Interviewer: The target is a HigA family addiction module antidote protein from Enterobacterales.

Target sequence: MTKHNPPHAGEIIADIMEDLDIGIRELARALAVAPSSASHMVAGLTSITPEMAIKLSAVLGSTPAMWLRIQAAYDLDRAEKAVDLSVLNSRYKPEPL

Starting antibody Fv, numbered sequentially along each chain: VH: EVQLVESGGGLVQPGGSLRLSCAASGYAFDPNPLNWVRQAPGKGLEWVGWIGIGTGRPTYAADFKRRFTFSLDTSKSTAYLQMNSLRAEDTAVYYCAKYVPIDPPRNIYEIVWGQGTLVTVSS VL: DIQLTQSPSSLSASVGDRVTITCSASQDVDNDLNWYQQKPGKAPKVLIYFADNLSSGVPSRFSGSGSGTDFTLTISSLQPEDFATYYCQQVLELPYTFGQGTKVEIK

A model of the two together, with the target as the first chain:
């Protein structure tokens, strides 16, 4: 079941940063990225790449797969609001049992 | 098209309370932070804080932590700013603002602002 | 907190002039600096985001440059609709902060 309004990974990262009492520069150093890269991610402006998912797992915990699933849920929610299903051909979809 | 519309401003006495609304239409309630910014008459812009649309978790600038509360009603695509213990220096136009992704693979974004709502704190 | 200082605080210019506004940050903000235009009674409008990206629908006479601590907004040929107040904003660290503004007036 799709969650209502799934968060960008950046919102979750911001929550962890607040709990750890760290700022953008500290996070950027831990991830070995530029401060602006960390800032854009936390603001929800950039997608979590597989490389970043590995870094986030190593630095903040969880797994790379979990970080990627958070990103996919966010992306899917946005795409569902933009894609017009009424223009699609569903002739190949199996019938429900 | 994305739009933000503030409402709820008005005249209130010192010590009073007021709740502002920021109604979003189009894709404006996408899960990325919604910012509140204010501007006192004849003065510059001041960031009040933001609220994560997906998590509902607020972050406040230090001066506002005790008196201002952000909240959401996602079913109405609306963010709220509850202001308590208002002072004369809280007189300002209050804006909501957020990034709206236009073409993220090409790093094309829009920053959408509402038109603002005036809060006047005066005897 | 990161302080932003704009220069000049105000200027007078004629239609067709090249106008340059600077923004200096108290700390390195990488390229995380936005420029806004505000007309009286109106909300700010983004012109430039992340130092040098022109926002959609903004005329190409506007451009931004700089990184680190020193940033510039340039209007290559001033038009009548460009008389306004301009603000820079850093978006690297919370709390986000704004410059004091630069008022561009008709000469």
């Amino acid at each position: 079941m799709t969650k209502h309004n799934p968060p960008h990974a950046g919102e979750i990262i911001a929550d962890i940063m607040e709990d750890l009492d760290i700022g953008i520069r500290e996070l950027a150093r831990a991830l070995a990225v530029a401060p602006s890269s960390a800032s854009h991610m936390v603001a929800g402006l950039t997608s979590i790449t597989p490389e970043m998912a590995i870094k986030l797992s190593a630095v903040l915990g969880s797994t790379p797969a979990m970080w990627l699933r958070i990103q996919a849920a966010y992306d899917l929610d946005r795409a569902e609001k933009a894609v017009d299903l009424s223009v699609l051909n569903s002739r190949y979809k199996p019938e429900p049992l | 098209e994305v739009q933000l519309v503030e409402s709820g401003g008005g005249l209130v006495q010192p010590g009073g309370s007021l709740r502002l609304s920021c109604a979003a239409s189009g894709y404006a309630f996408d899960p990325n932070p919604l910012n509140w910014v204010r501007q006192a008459p004849g003065k510059g812009l001041e960031w009040v804080g933001w609220i994560g649309i997906g998590t509902g978790r607020p972050t406040y600038a230090a001066d506002f932590k005790r008196r201002f509360t952000f909240s959401l009603d996602t079913s109405k695509s609306t963010a709220y700013l509850q202001m308590n213990s208002l002072r004369a220096e809280d007189t300002a136009v209050y804006y909501c603002a957020k990034y709206v992704p236009i073409d993220p693979p090409r790093n094309i974004y829009e920053i959408v602002w509402g038109q603002g709502t005036l809060v006047t704190v005066s005897s | 907190d990161i302080q932003l200082t704009q220069s000049p605080s105000s200027l007078s210019a004629s239609v067709g002039d090249r106008v340059t506004i600077t923004c200096s940050a108290s700390q390195d903000v990488d390229n995380d600096l936005n420029w806004y235009q505000q007309k009286p009674g109106k909300a700010p409008k983004v012109l430039i985001y992340f130092a040098d990206n022109l926002s959609s629908g903004v005329p190409s006479r506007f451009s931004g440059s700089g990184s680190g601590t020193d940033f510039t907004l340039t209007i290559s040929s001033l038009q009548p609709e460009d008389f306004a107040t301009y603000y820079c904003q850093q978006v690297l660290e919370l709390p986000y902060t704004f410059g004091q503004g630069t008022k561009v007036e008709i000469k």

Designer: Every structure and every effect on binding described here is computed, not measured.

Interviewer: The first step combines VH G52S, VH T59E and VL D32N. VH G52 and T59 only graze target E11 and E18, respectively, while VL D32 rests against target S36 and H40 and hydrogen-bonds to S39 and H40. Could these edits weaken the interaction?

Designer: Yes, they likely weaken it greatly, so the starting design remains the parent, the design each step builds on. The variant has no reliable docked position, and no single edit can be blamed.

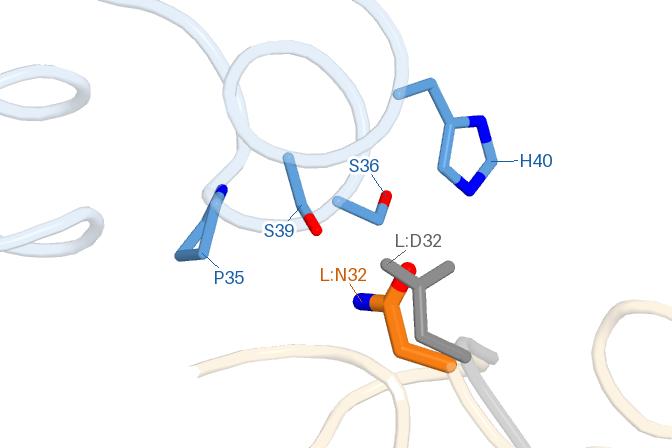
VL D32N is overlaid on the parent's pose, with the old side chain gray, the new one orange, and target P35, S36, S39 and H40 blue. In every panel, a dashed line is a polar contact in that particular model; the text follows the consensus of the predictions, so the two can differ.

Interviewer: VH P58, in CDR-H2, brushes target E18. How do you rate P58G?

Designer: Neutral, most likely, and the parent stays. Glycine is just as marginal a neighbor of E18. Elsewhere VH W50 gains contact with target A43 while VH P31 loses target N5, changes that may offset each other.

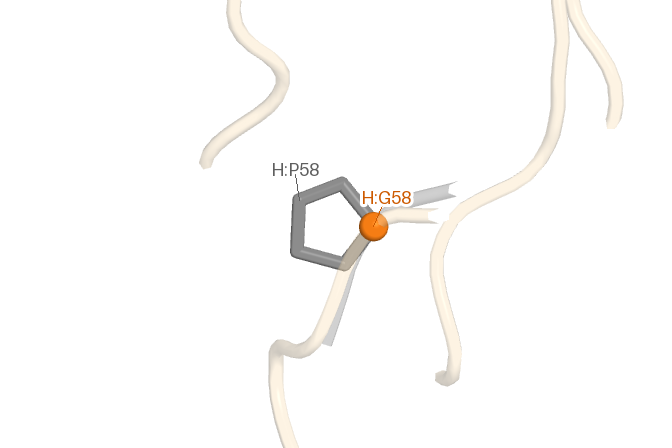
VH P58G is shown with no target residue near enough to draw.

Interviewer: VL D32, in CDR-L1, hydrogen-bonds to target S39 and H40. What is the net effect of D32E?

Designer: Essentially none is predicted, so it isn't kept. Glutamate still lies against S36 and H40 and bonds to H40, but loses the bond to S39. That suggests the longer acid preserves what matters here.

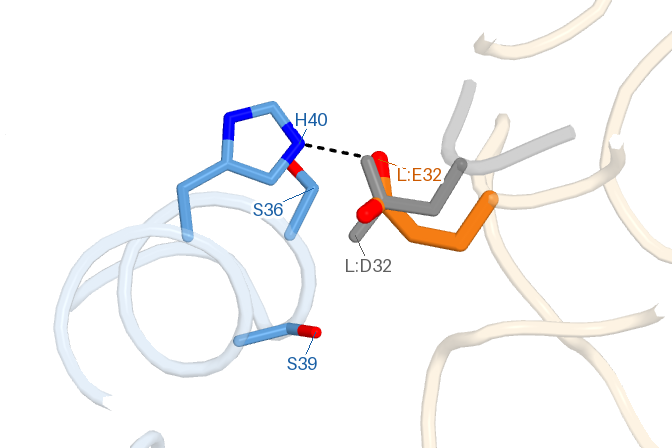
VL D32E is shown with target S36, S39 and H40.

Interviewer: VL Y96, in CDR-L3, has only a glancing contact with target A43. Is Y96D a gain-of-affinity edit?

Designer: No, predicted affinity falls, and tyrosine stays. The variant can't be placed on the target with confidence. So slight a contact doesn't explain the loss, though the ring may support the neighboring loops.

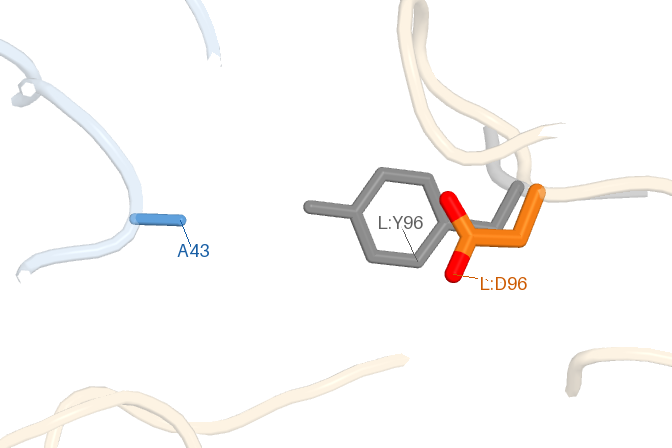
VL Y96D is shown beside target A43.

Interviewer: Take VH R57K with VL D32G and VL E93L. VH R57 forms salt bridges with target D15, E18 and D19, VL D32 bonds to target S39 and H40, and VL E93 pairs with target R25. Does this improve, impair or maintain binding?

Designer: It likely impairs it severely, and the parent stands. No dependable pose emerges. Lysine keeps the charge but lacks arginine's broad hydrogen-bonding group, and the other edits remove acids, so lost polar pairing is a plausible cause. Their separate shares are unknown.

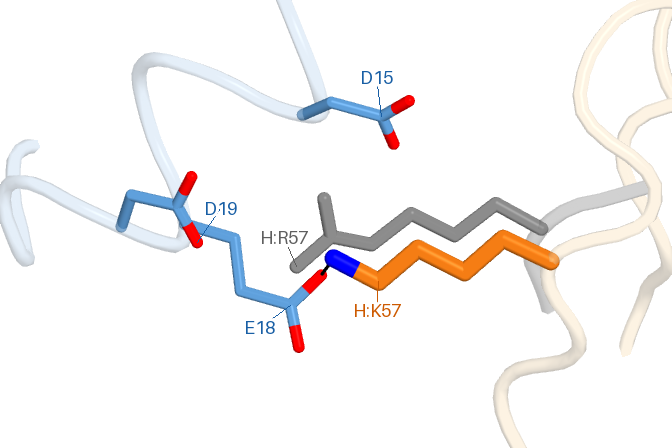
VH R57K is shown with target D15, E18 and D19.

Interviewer: Next come VH Y99D, VH Y109F and VL N31Y. Both CDR-H3 tyrosines lean on target L45, and Y109 also bonds to its backbone. VL N31 skims target S36 and H40. Could this set weaken the interaction?

Designer: Yes, a large loss is expected, so it is dropped. The model finds no trustworthy pose. Putting a charge beside leucine, removing a hydroxyl and adding bulk near H40 could each contribute.

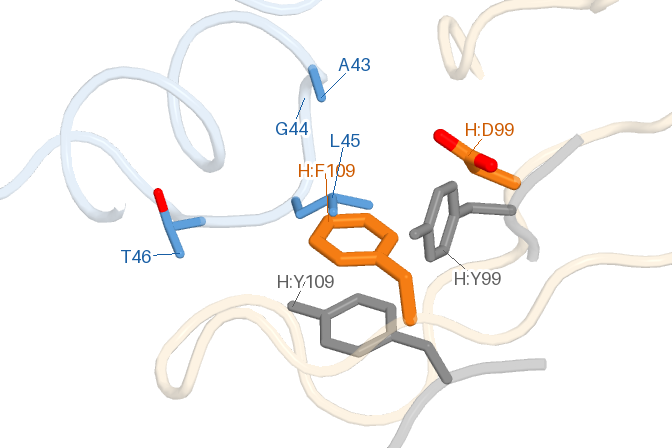
VH Y109F and Y99D are overlaid on the parent's pose near target A43, G44, L45 and T46.

Interviewer: VL L92, in CDR-L3, sits against target P35 and S36, and its backbone bonds to S39. How do you rate L92K?

Designer: Very harmful, most likely, so leucine stays. The new contacts are too uncertain to describe. My inference is that the target's proline ring suits a nonpolar neighbor, whereas lysine's charge is costly to shield from water.

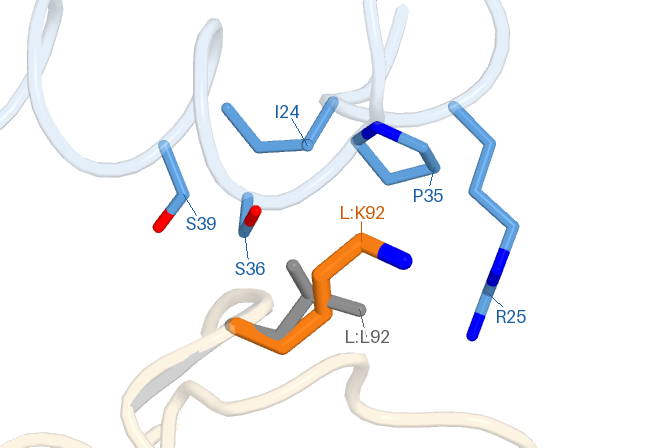
VL L92K is overlaid on the parent's pose near target I24, R25, P35, S36 and S39.

Interviewer: VH N32, in CDR-H1, lightly touches target E11 and A43. What is the net effect of N32G?

Designer: A net gain in predicted binding, and this becomes the parent. The backbone of VH G32 now hydrogen-bonds to target E11, and VH D30 gains a salt bridge to target K81. Removing the side chain probably lets the main chain approach the acid.

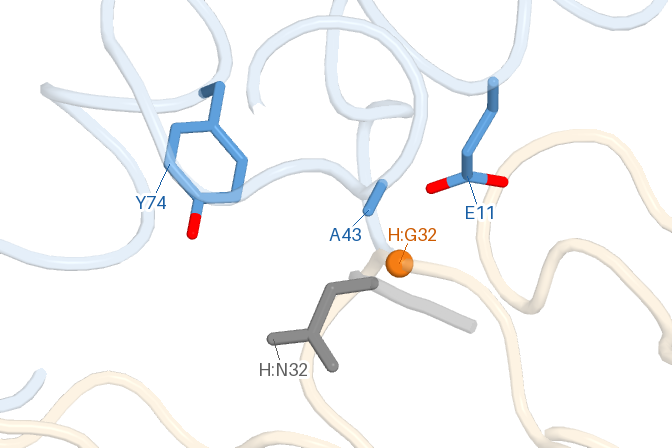
VH N32G is shown with target E11, A43 and Y74.

Interviewer: With VH G32 bonding to target E11 through its backbone, is G32L a gain-of-affinity edit?

Designer: No, it reduces modelled affinity, and glycine is retained. Leucine reaches target G44 and L45, but the E11 bond disappears. Despite some gains elsewhere, VH D30 loses target K81 and VH P31 loses target N5 and P7. The loop seems to sit better without a side chain here, whether asparagine or leucine.

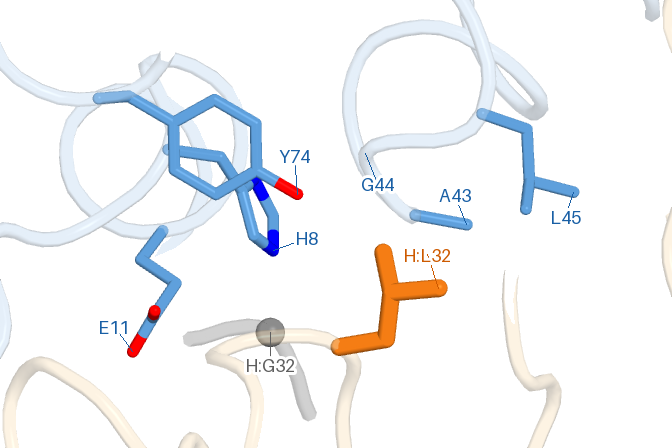
VH G32L is shown with target H8, E11, A43, G44, L45 and Y74.

Interviewer: Consider VH P31E, VL D28Q and VL L92V. VH P31 nestles among target N5, P6, P7 and Y74. The VL D28 backbone bonds to target R25, and VL L92 now contacts target I24 and P35 while bonding to S39. Is binding improved, impaired or maintained?

Designer: Likely impaired, so none is kept. VH E31 trades the proline's packing for a salt bridge to target R78, and the backbone bonds from VH G32 and I53 to target E11 vanish. Both VL positions keep their backbone bonds, and valine still meets P35. Disruption around CDR-H1 is plausible, though this step doesn't isolate it.

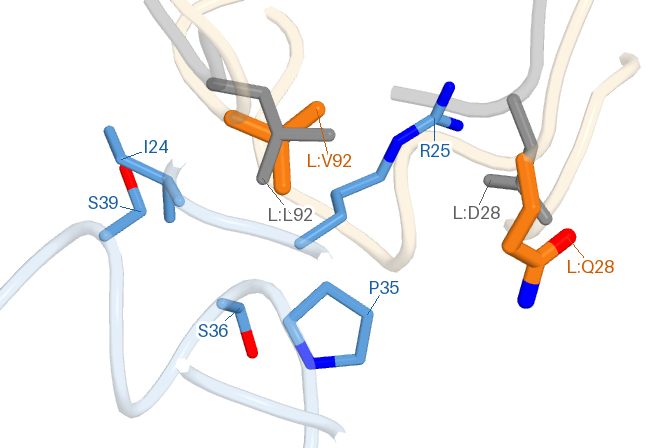
VL L92V and D28Q are shown with target I24, R25, P35, S36 and S39.

Interviewer: VH P33, in CDR-H1, rests on target A43. Could P33F weaken the interaction?

Designer: Unlikely; it should strengthen it, and the variant becomes the parent. Phenylalanine keeps A43 and also lies against target E11. The larger ring probably fills space between the helices carrying those residues.

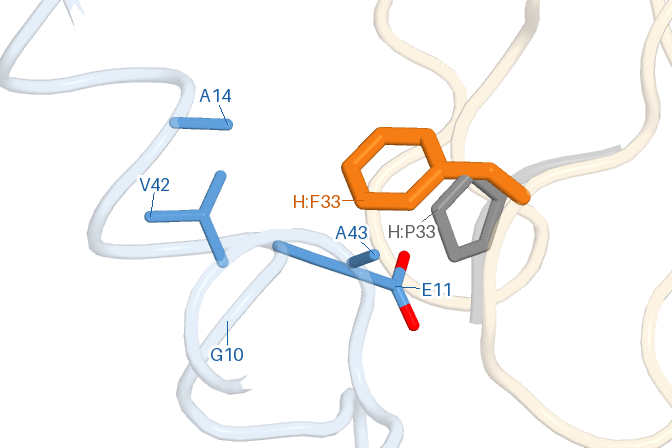
VH P33F is shown with target G10, E11, A14, V42 and A43.

Interviewer: VH P101, in CDR-H3, just reaches target R78. How do you rate P101A?

Designer: Most likely neutral, so the parent is unchanged. Alanine only grazes target L45 and R78, and the VH F29 backbone loses its bond to target N5. Proline's rigidity seems dispensable here, but a methyl group adds little.

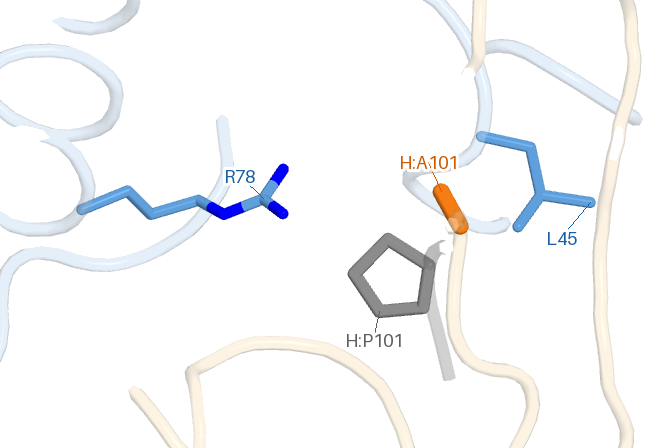
VH P101A is shown with target L45 and R78.

Interviewer: In the parent, VH F29 in CDR-H1 still has that backbone bond to target N5. What is the net effect of F29K?

Designer: No real change is expected, and it isn't adopted. Lysine keeps only a faint contact with N5, while VH D30 settles against target R78. The N5 bond appears to be minor or easily compensated.

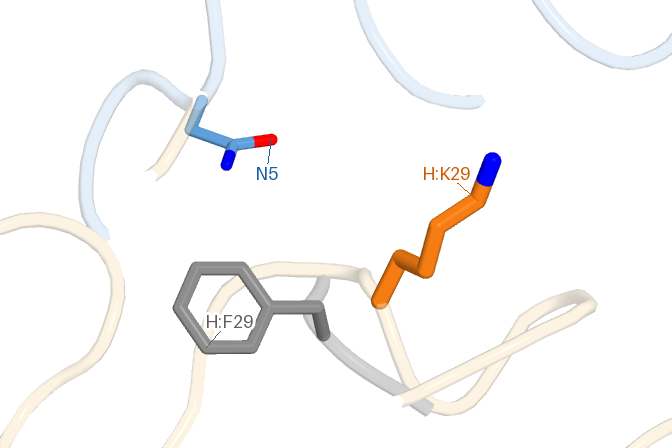
VH F29K is shown beside target N5.

Interviewer: VH G54, in CDR-H2, bonds to target E11 through its backbone. Does G54N raise affinity?

Designer: No, computed affinity drops, so glycine stays. Asparagine keeps the E11 bond, adds one to the backbone of target N5 and touches P7, while VH T55 trades target P7 for D15. These contacts don't explain the loss. The turn may need a backbone shape that glycine adopts more easily.

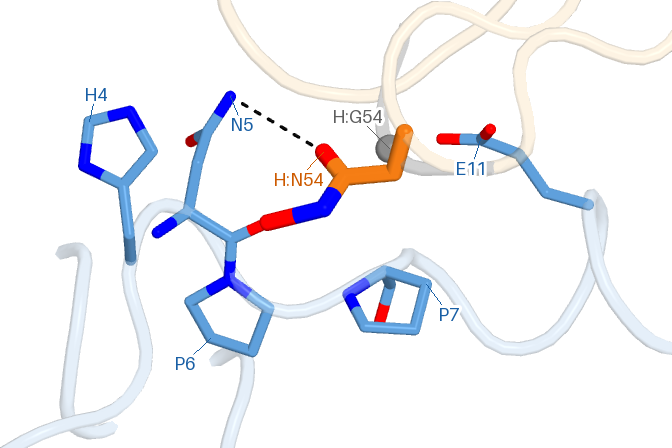
VH G54N is shown with target H4, N5, P6, P7 and E11.

Interviewer: Now take VH F33E, VH Y109W and VL D30Y. VH F33 contacts target E11 and A43. VH Y109 touches and hydrogen-bonds to target L45, as VL D30 does with target S36. Would you estimate better, worse or similar binding?

Designer: Likely worse, and the parent holds. VH E33 makes only weak contacts and may be repelled by target E11. VH W109 still meets L45, and VL Y30 covers target P35 and S36, but neither keeps its hydrogen bonding. VL D32 also loses its packing against target H40. Any of these changes could contribute.

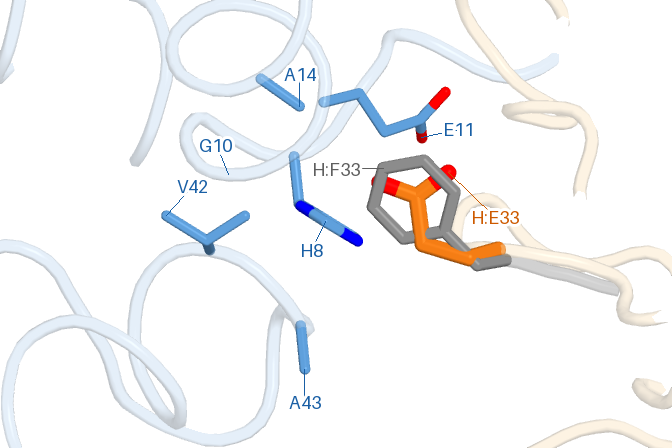
VH F33E is shown with target H8, G10, E11, A14, V42 and A43.

Interviewer: VL F50, in CDR-L2, lies against target H40 and L45. Could F50Y weaken the interaction?

Designer: Unlikely; it should stay similar, and phenylalanine is retained. Tyrosine touches the same residues, suggesting that the ring does the work. VH R57 loses its salt bridge to target D15 and VL D32 its packing against H40, at no evident net cost.

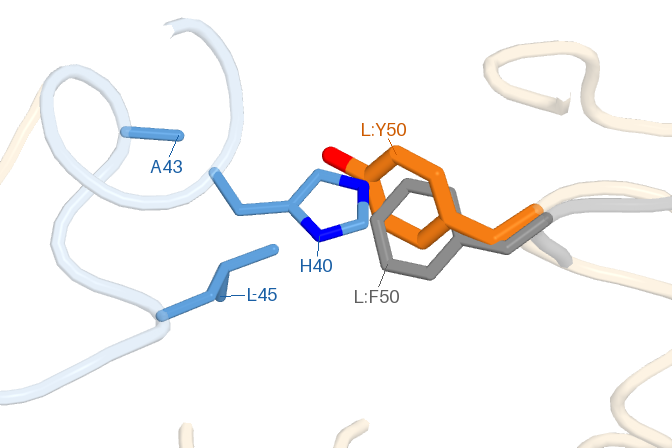
VL F50Y is shown with target H40, A43 and L45.

Interviewer: How do you rate VH P58G, V100I and P101V together? P58 brushes target E18, V100 has no lasting target contact, and P101 skims target R78.

Designer: Beneficial, most likely, and all are carried forward. VH V101 presses against target L45, and its backbone bonds to R78. VH G58 still only brushes E18, VH I100 has no stable contact, and VH W50 gains target A43. Valine may fill space that proline and alanine leave open, but it can't take sole credit: P58G looks neutral in an earlier parent, and V100I is never seen alone.

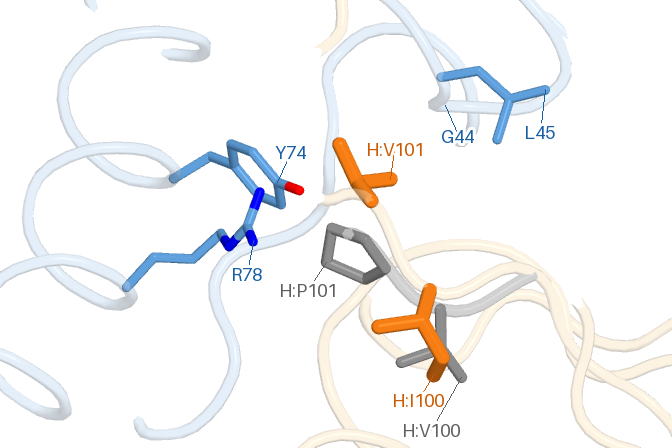
VH P101V and V100I are shown with target G44, L45, Y74 and R78.

Interviewer: Which design is best overall?

Designer: The one carrying VH N32G, P33F, P58G, V100I and P101V, with VL unchanged. Its predicted binding is far better than the starting design's, and its interface is modelled with confidence.

Its sequence is: VH: EVQLVESGGGLVQPGGSLRLSCAASGYAFDPGFLNWVRQAPGKGLEWVGWIGIGTGRGTYAADFKRRFTFSLDTSKSTAYLQMNSLRAEDTAVYYCAKYIVIDPPRNIYEIVWGQGTLVTVSS VL: DIQLTQSPSSLSASVGDRVTITCSASQDVDNDLNWYQQKPGKAPKVLIYFADNLSSGVPSRFSGSGSGTDFTLTISSLQPEDFATYYCQQVLELPYTFGQGTKVEIK

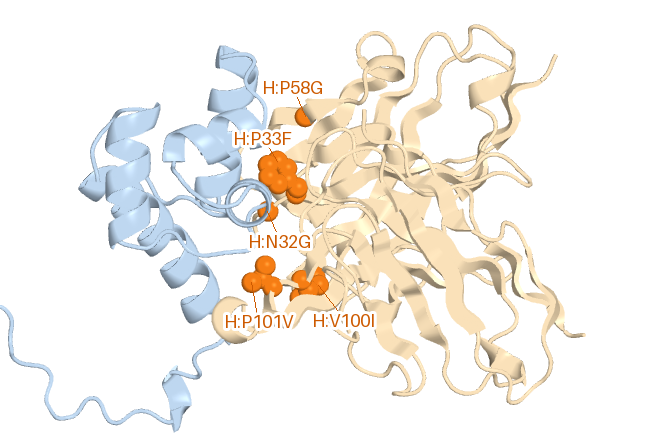
The whole final complex is shown with the target pale blue, the binder pale orange, and side chains that differ from the start as orange spheres.

Interviewer: What does this target want from a binder?

Designer: The predictions favor surrounding target E11 with backbone hydrogen bonds, from VH G32, I53, G54 and T55. That goes with glycine at VH 32 and 54 and an aromatic ring at VH 33. Nearby, VH P31 fits against target N5 through P7 and Y74.

They also favor nonpolar cover for target L45, from VH Y99, V101 and Y109 and a phenylalanine or tyrosine at VL 50, plus leucine at VL 92 against target P35. Around these patches, the best design matches charges: VH R57 faces target D15, E18 and D19, VH D30 faces target R78 and K81, and VL E93 faces target R25. Acids at VL 30 and 32 hydrogen-bond to target S36 and H40. Support for these polar pairings comes mostly from modelled contacts and combined edits, so their individual worth is less certain.

The predictions argue against leucine or asparagine at VH 32, asparagine at VH 54, lysine at VL 92 and aspartate at VL 96. More tentatively, they also disfavor acids in place of the packing residues at VH 31, 33 and 99.